Target: DUF4926 domain-containing protein, from bacteria.

Target sequence: MIQEFEQAVLTEDLPEYGLVAGDVGTVVDITTDGKHATLEFFNFAGETIAVALVEIHQVRPLNANEVIHARPRGA

Starting minibinder sequence: SRLIMGIYGIIVRWLNAIRKDAPNEESERRVEGWEKRLKEIMGSGASDEEIIESLKALYKEILPYVMEVMAEARKKKKKKKKNQ

Structure prediction before any mutation:
């Protein structure tokens, strides 16, 4: 379903990272068993805000029909 | 290529994050070494496929270190926030 170097969307909040469901990140690693992925999240200034290890069910592929949205981090 | 620039961007962002979150001598030494390798890869004149393979190898080296550094920084921010 998700692939390395493609966008994925959080399906649930990750409060330890200050991230919420709907946040978009880039898949940078998927474990060989396919059960975990590592995602990078960065802000519009191009700064990495989190590199998070997640379970595969905590993300889904980005859909092409979804609209870009902006939210402040932890504001 | 788009993939080359995408992986390049990941690496640059991670090196910047390491400098920001772990401003110490060991981290700077690691970042300097990785920056040198990044420049060598990008200036190599190799095929796109060879460049992509080399960039993937480089970021896989950086990944566990940046995760460790950012995790430690996050713990410090959480502890500081609770103490306020």
């Amino acid at each position: 379903m998700i692939q390395e170097f493609e966008q994925a969307v959080l399906t649930e909040d990750l409060p330890e990272y200050g991230l919420v469901a709907g946040d978009v990140g880039t898949v940078v690693d998927i474990t060989t068993d396919g059960k975990h992925a590592t995602l990078e999240f960065f802000n519009f200034a191009g700064e990495t805000i989190a590199v998070a290890l997640v379970e595969i069910h905590q993300v889904r592929p980005l859909n092409a029909n979804e609209v870009i949205h902006a939210r402040p981090r932890g504001a | 290529s788009r993939l080359i620039m995408g992986i390049y961007g990941i690496i640059v962002r991670w090196l910047n994050a390491i400098r920001k979150d772990a401003p110490n001598e060991e981290s700077e030494r690691r970042v300097e070494g990785w920056e040198k390798r990044l420049k060598e890869i990008m200036g190599s004149g190799a095929s796109d496929e060879e460049i992509i393979e080399s960039l993937k190898a480089l970021y896989k080296e950086i990944l566990p270190y940046v995760m460790e550094v950012m995790a430690e920084a996050r713990k410090k921010k959480k502890k500081k926030k609770k103490n306020q």

All structures and binding outcomes here were predicted computationally, not measured.

## Candidate 1: L63K

Swapped into the starting design, the first template, L63K severely impaired predicted binding. Binder L63, on helix 3, had only grazed target V28, D29, T38 and V51, yet with lysine the binder could not be placed reliably. Burying a charge there probably cost more than the nearby aspartate could repay.

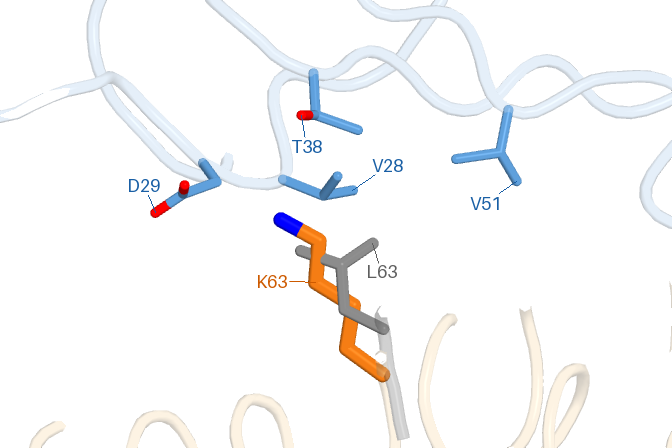
L63K near target V28, D29, T38 and V51, with the old side chain gray, the new one orange and target residues blue. The close-ups each come from a single predicted structure, whose polar contacts are dashed; the text counts only contacts that most of the models share.

## Candidate 2: R13M/V66K

Evaluated R13M/V66K. This candidate was predicted to bind far more weakly than the template. On helix 1, binder R13 had formed a salt bridge with target E40 and rested against target F42 and G46; binder V66, on helix 3, had no stable contact. No dependable complex emerged. Losing the charge pair was a plausible cause, though the new lysine may have contributed.

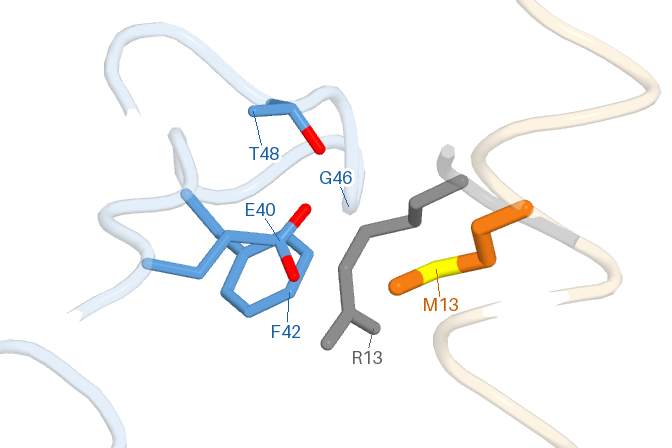
R13M beside target E40, F42, G46 and T48.

## Candidate 3: K39A

All told, the K39A variant bound no differently in the prediction. Neither side chain at this helix 2 position engaged the target, although binder I10 lost its contact with target V28. The template stayed.

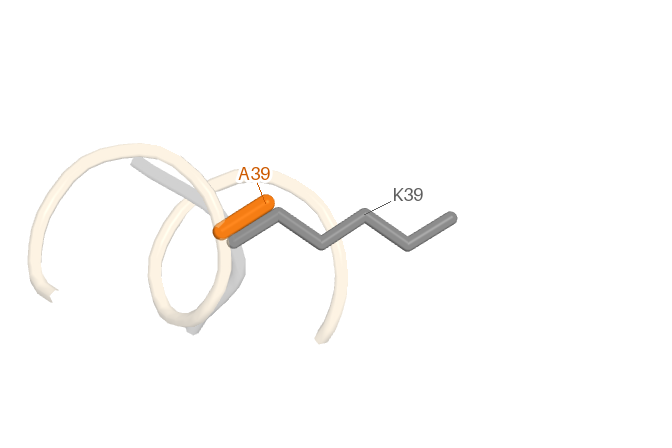
K39A, with no target residue close enough to draw.

## Candidate 4: W14R/M67R

Introduced into the template, W14R/M67R sharply reduced modelled binding. Binder W14 (helix 1) had covered target V28, E40, T48 and V51, while binder M67 (helix 3) lay against target T38 and V51. The variant had no trustworthy binding mode, suggesting that this largely uncharged patch of strands could not accommodate both arginines.

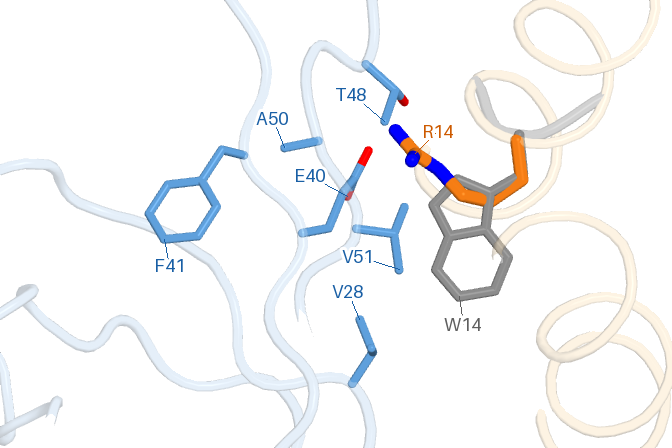
W14R laid onto the template's pose, near target V28, E40, T48 and V51.

## Candidate 5: G6I/K82L

Evaluated G6I/K82L. This binder was predicted to bind more strongly than the template and replaced it. Binder G6, on helix 1, had offered no side chain, whereas isoleucine reached target F5. Binder position 82, on helix 3, made no lasting contact before or after. Extra hydrophobic cover for the aromatic ring was the likelier explanation, but neither mutation was tested alone.

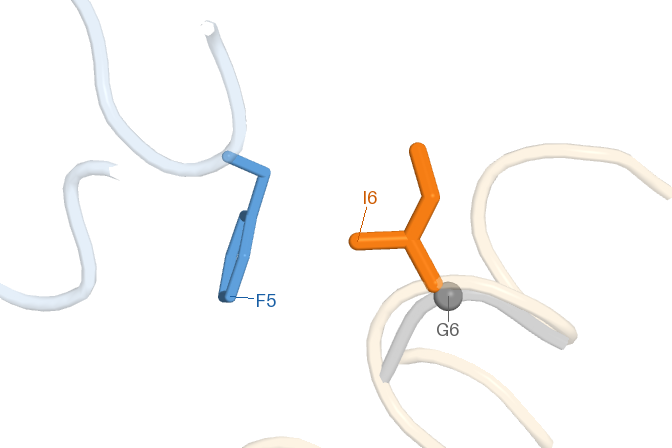
G6I next to target F5.

## Candidate 6: R13L/M67V

Overall, the R13L/M67V variant had much weaker computed binding and was dropped. Its placement on the target was uncertain. Leucine could not reproduce binder R13's salt bridge to target E40, and valine may have been too short to follow binder M67 to target T38 and V51.

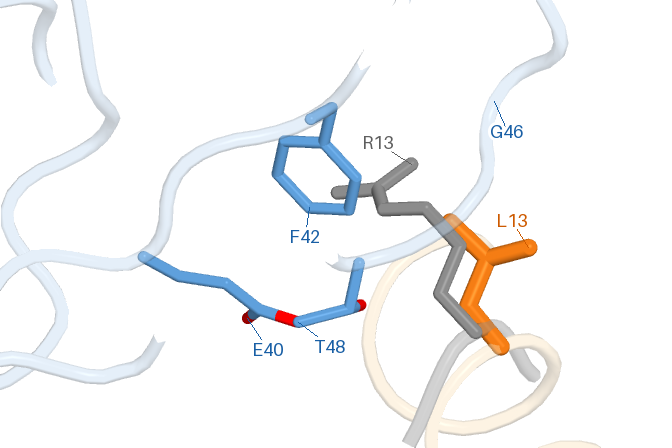
R13L beside target E40, F42, G46 and T48.

## Candidate 7: K77E

Placed in the template, K77E did not appreciably alter predicted binding and was not kept. Neither residue at this helix 3 position held a target contact, which probably made the charge reversal harmless.

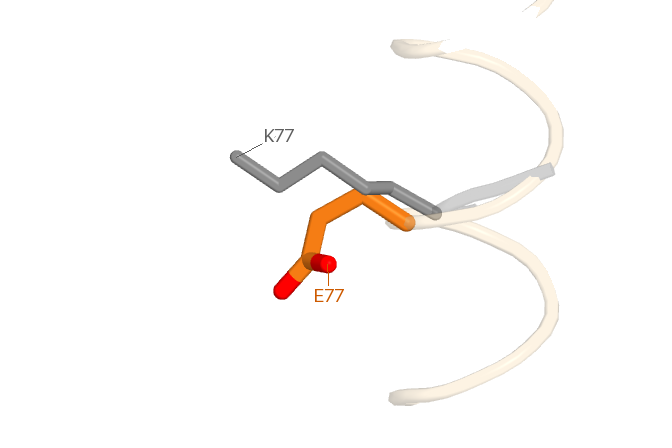
K77E, with no target residue within drawing range.

## Candidate 8: I6L/M67G

Evaluated I6L/M67G. This candidate was expected to bind more weakly than the template. Leucine at binder position 6 still met target F5, but glycine gave up the methionine's packing against target T38 and V51, and binder W14 lost touch with target V51. Lost packing and glycine's poor helix propensity were plausible causes, although I6L could not be excluded.

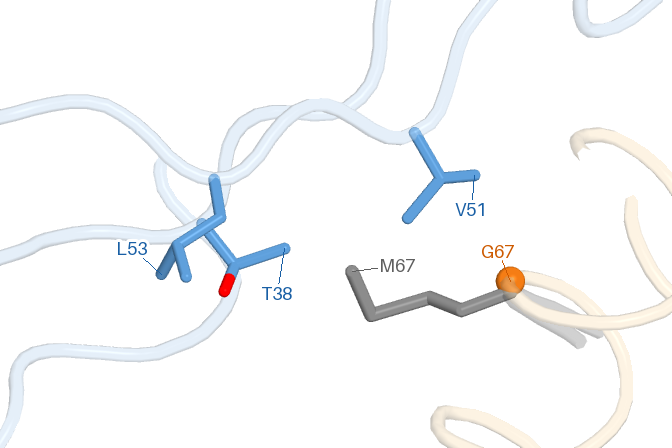
M67G near target T38, V51 and L53.

## Candidate 9: Y59L

All told, the Y59L variant was predicted to bind far more strongly. It became the template, carrying G6I/K82L along. On helix 3, binder Y59 had contacted target F5 and V28 and hydrogen-bonded to the latter's backbone. Leucine kept only target F5, while binder I10 gained contact with target E40. The smaller side chain may have let the helices settle better, but the contacts alone did not explain so large a gain.

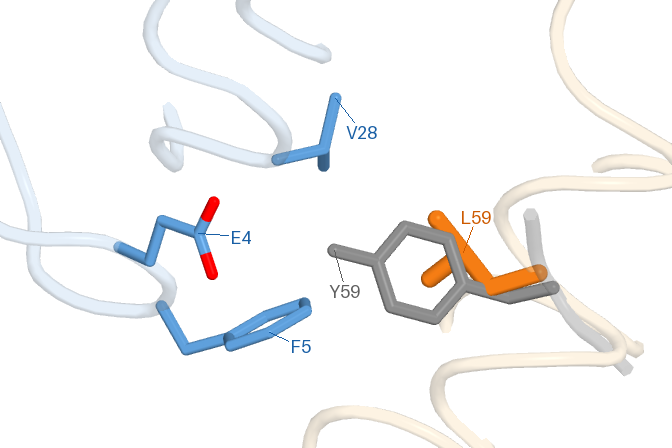
Y59L beside target E4, F5 and V28.

## Candidate 10: W14F/G43A

Swapped into the template, W14F/G43A left modelled binding about the same and was not adopted. Binder F14 retained target V28, E40 and V51 but not T48; binder position 43, on helix 2, remained uninvolved. Binder L59 and L63 picked up target V28, L63 also reached target T38, and binder I10 lost target E40. These shifts may have offset one another.

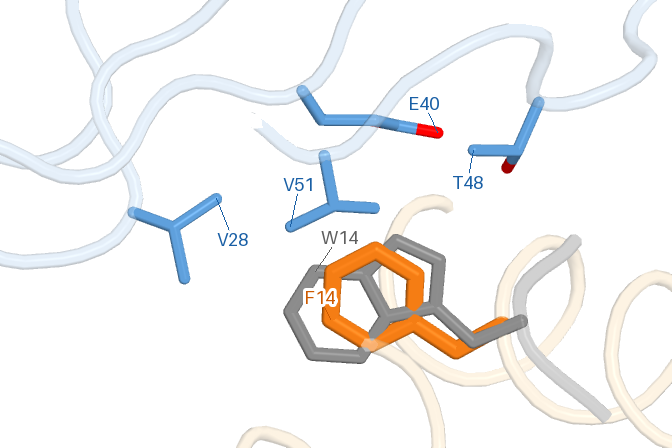
W14F among target V28, E40, T48 and V51.

## Candidate 11: K81I

Evaluated K81I. This binder was predicted to bind about as strongly as the template, which was retained. Neither lysine nor isoleucine, near the end of helix 3, made a persistent target contact.

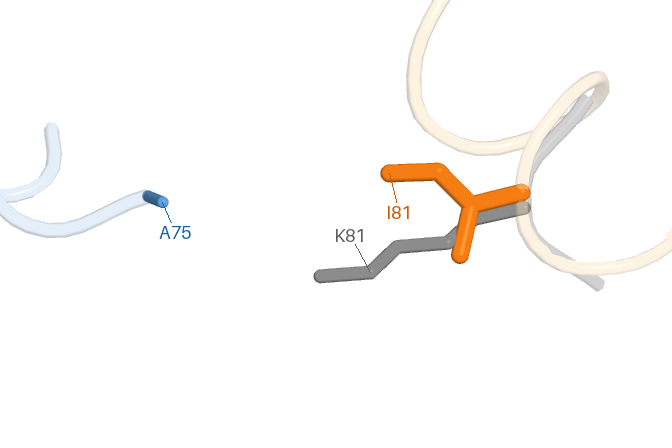
K81I with target A75.

## Candidate 12: I10W/W14T

Taken together, I10W/W14T gave far weaker computed binding. Binder I10, on helix 1, had nestled against target F5, V28 and E40, a turn away from binder W14. The variant could not be positioned with confidence. Tryptophan may have crowded position 10, threonine may have left target V28 and V51 poorly covered, or both.

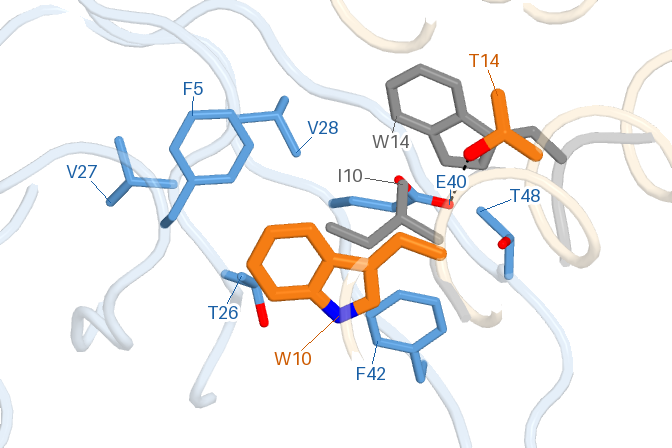
I10W/W14T near target F5, T26, V28, E40, F42 and T48.

## Candidate 13: I10R/W14F

Introduced into the template, I10R/W14F greatly impaired predicted binding. Binder R10 gained a salt bridge with target E40, plus packing and a hydrogen bond with target T26, but abandoned target F5 and V28. Binder F14 and L63 made the same contacts as in candidate 10. Because W14F had been tolerated there, I10R was the likelier cause: its polar contacts apparently could not replace hydrophobic packing.

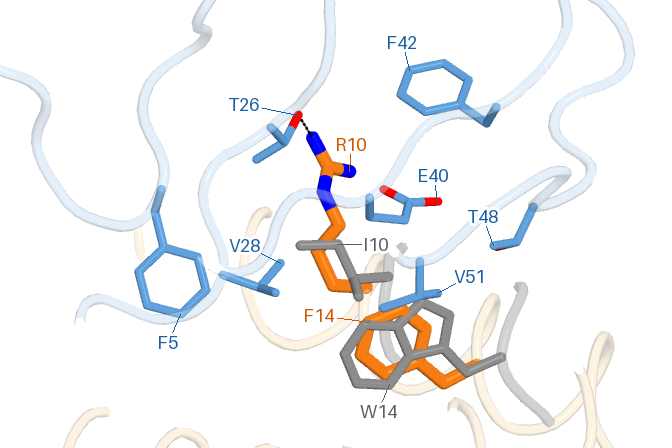
I10R/W14F among target F5, T26, V28, E40 and V51.

## Candidate 14: K39A/A57V

Evaluated K39A/A57V. Its modelled binding roughly matched the template's, and neither mutation was kept. Binder positions 39 (helix 2) and 57 (helix 3) stayed out of the interface.

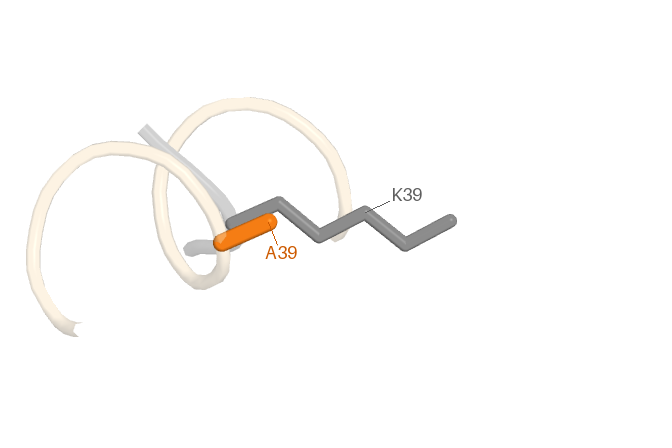
K39A, with no target residue near enough to show.

## Candidate 15: W14F/E61T

Overall, the W14F/E61T variant was predicted to bind no differently, so the template stood. Binder F14 held target E40 and V51 but lost V28 and T48; binder position 61, on helix 3, engaged nothing on the target. Binder L63 gained target V28 and T38, binder M70 gained target A50, and binder I10 lost target E40. Again, neighbours seemed to compensate for the smaller ring.

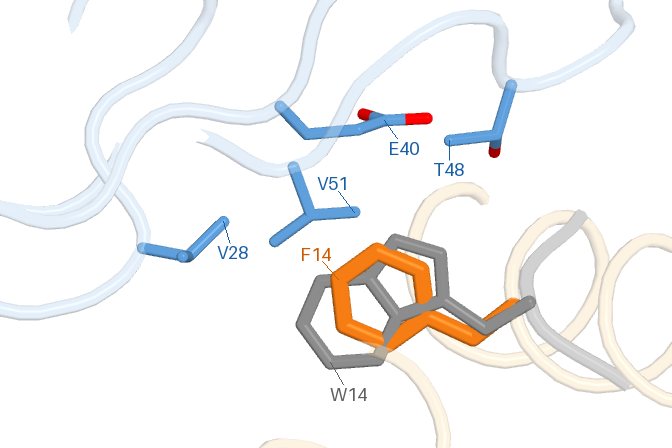
W14F beside target V28, E40, T48 and V51.

## Candidate 16: I7R/I10H

Placed in the template, I7R/I10H sharply lowered computed binding. Both helix 1 isoleucines had leaned on target F5, with binder I10 also meeting target V28 and E40. No reliable complex was found, consistent with polar side chains disrupting the hydrophobic cluster around that ring.

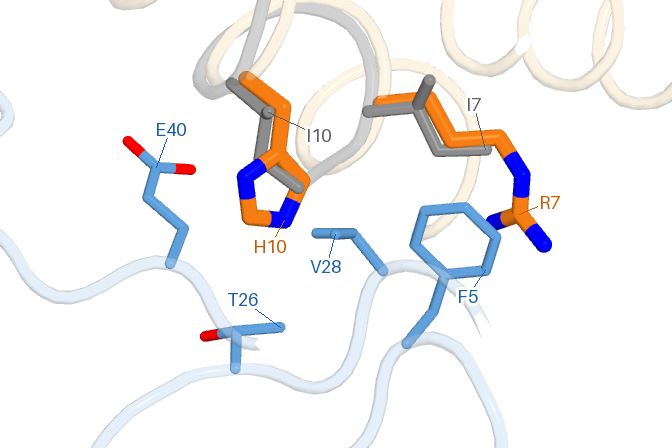
I7R/I10H near target F5, T26, V28 and E40.

## Candidate 17: R13A

Evaluated R13A. This binder was predicted to bind more weakly than the template. Alanine lost the salt bridge to target E40 and the packing against target F42, and only brushed target G46 and T48. Binder I10 reached target T26 and binder W14 hydrogen-bonded to target E40, apparently without making up the difference. This single mutation isolated the arginine's contribution, probably a matter of both charge and reach.

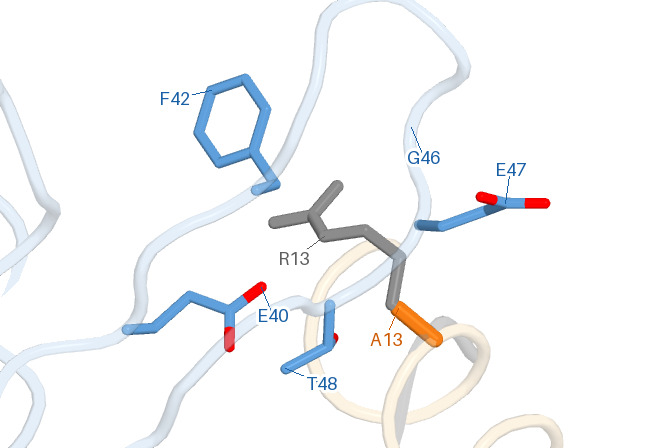
R13A beside target E40, F42, G46, E47 and T48.

## Candidate 18: K56Q/L59K

All told, the K56Q/L59K variant had far weaker predicted binding. Both helix 3 positions still touched target F5, and binder K59 added a salt bridge to target E4 and a hydrogen bond to the backbone of target V28. However, binder I10 and W14 stopped packing against target E40, though W14 hydrogen-bonded to it, and binder R13 lost target G46. Partly burying lysine may have been costly and shifted helix 1, but K56Q's share remained unknown.

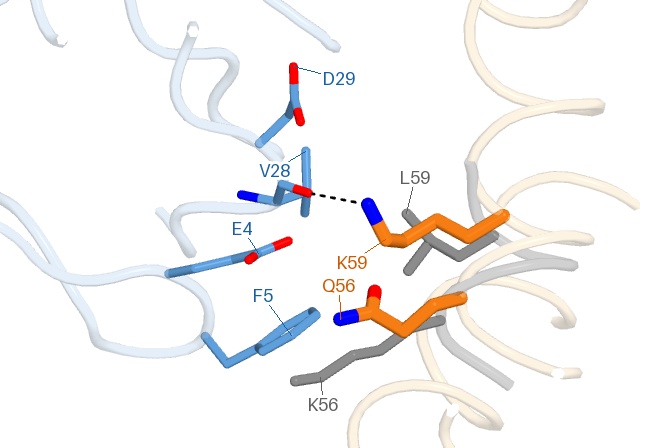
K56Q/L59K near target E4, F5, V28 and D29.

## Candidate 19: E32K

Swapped into the template, E32K left expected binding essentially unchanged and was not retained. This helix 2 position had no sustained target contact with either charge.

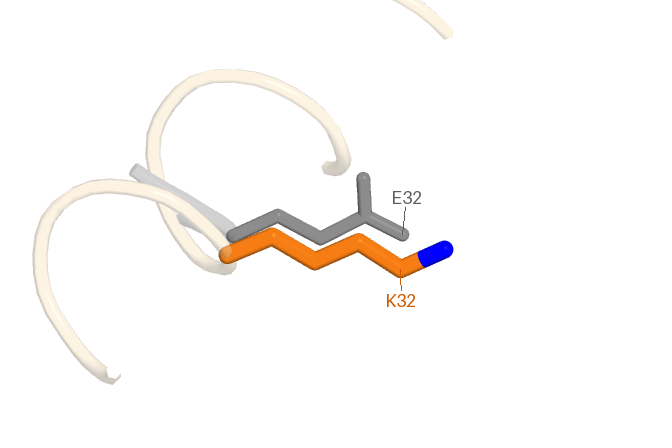
E32K, with no target residue close enough to appear.

## Final design

Candidate 9, carrying G6I/Y59L/K82L, was the best overall. Its interface was modelled with confidence, and its predicted binding was far stronger than the starting design's.

Final sequence: SRLIMIIYGIIVRWLNAIRKDAPNEESERRVEGWEKRLKEIMGSGASDEEIIESLKALLKEILPYVMEVMAEARKKKKKKKLNQ

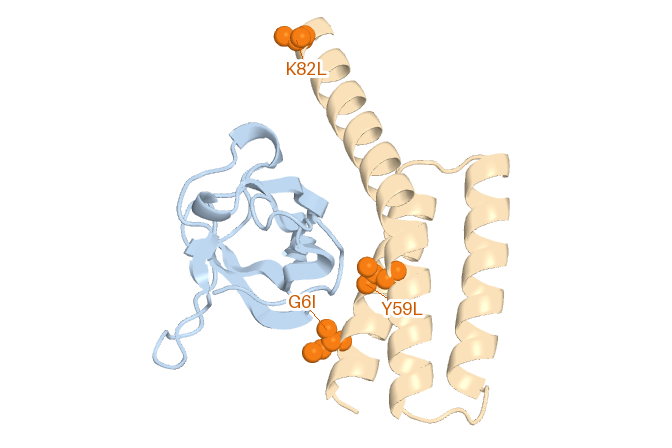
The final complex, with the target pale blue, the binder pale orange and the G6I/Y59L/K82L side chains as orange spheres.

## What the predictions favored

The predictions favored a hydrophobic cradle for target F5, built from binder L3, I6, I7 and I10 on helix 1 and K56 and L59 on helix 3. Aliphatic side chains suited positions 6, 7 and 10. At 59, leucine clearly outperformed tyrosine despite giving up a hydrogen bond.

Over target V28, T38 and V51, the favored binder had an aromatic residue at 14, either tryptophan or phenylalanine, with leucine at 63 and methionine at 67, although 14 and 67 were never changed alone. Arginine was preferred at binder position 13, pairing with target E40. Binder K60 formed salt bridges with target E4 and D29, binder M70 lay against target T48 and I49, and binder R74 met target Y17, but these positions went untested.

The main thing to avoid was charge in the hydrophobic face: every candidate with lysine or arginine at binder position 7, 10, 14, 59, 63 or 67 had far weaker predicted binding, even when new salt bridges formed. Candidates with small side chains at 13, 14 or 67 also fared worse, while mutations confined to positions outside the interface made little difference.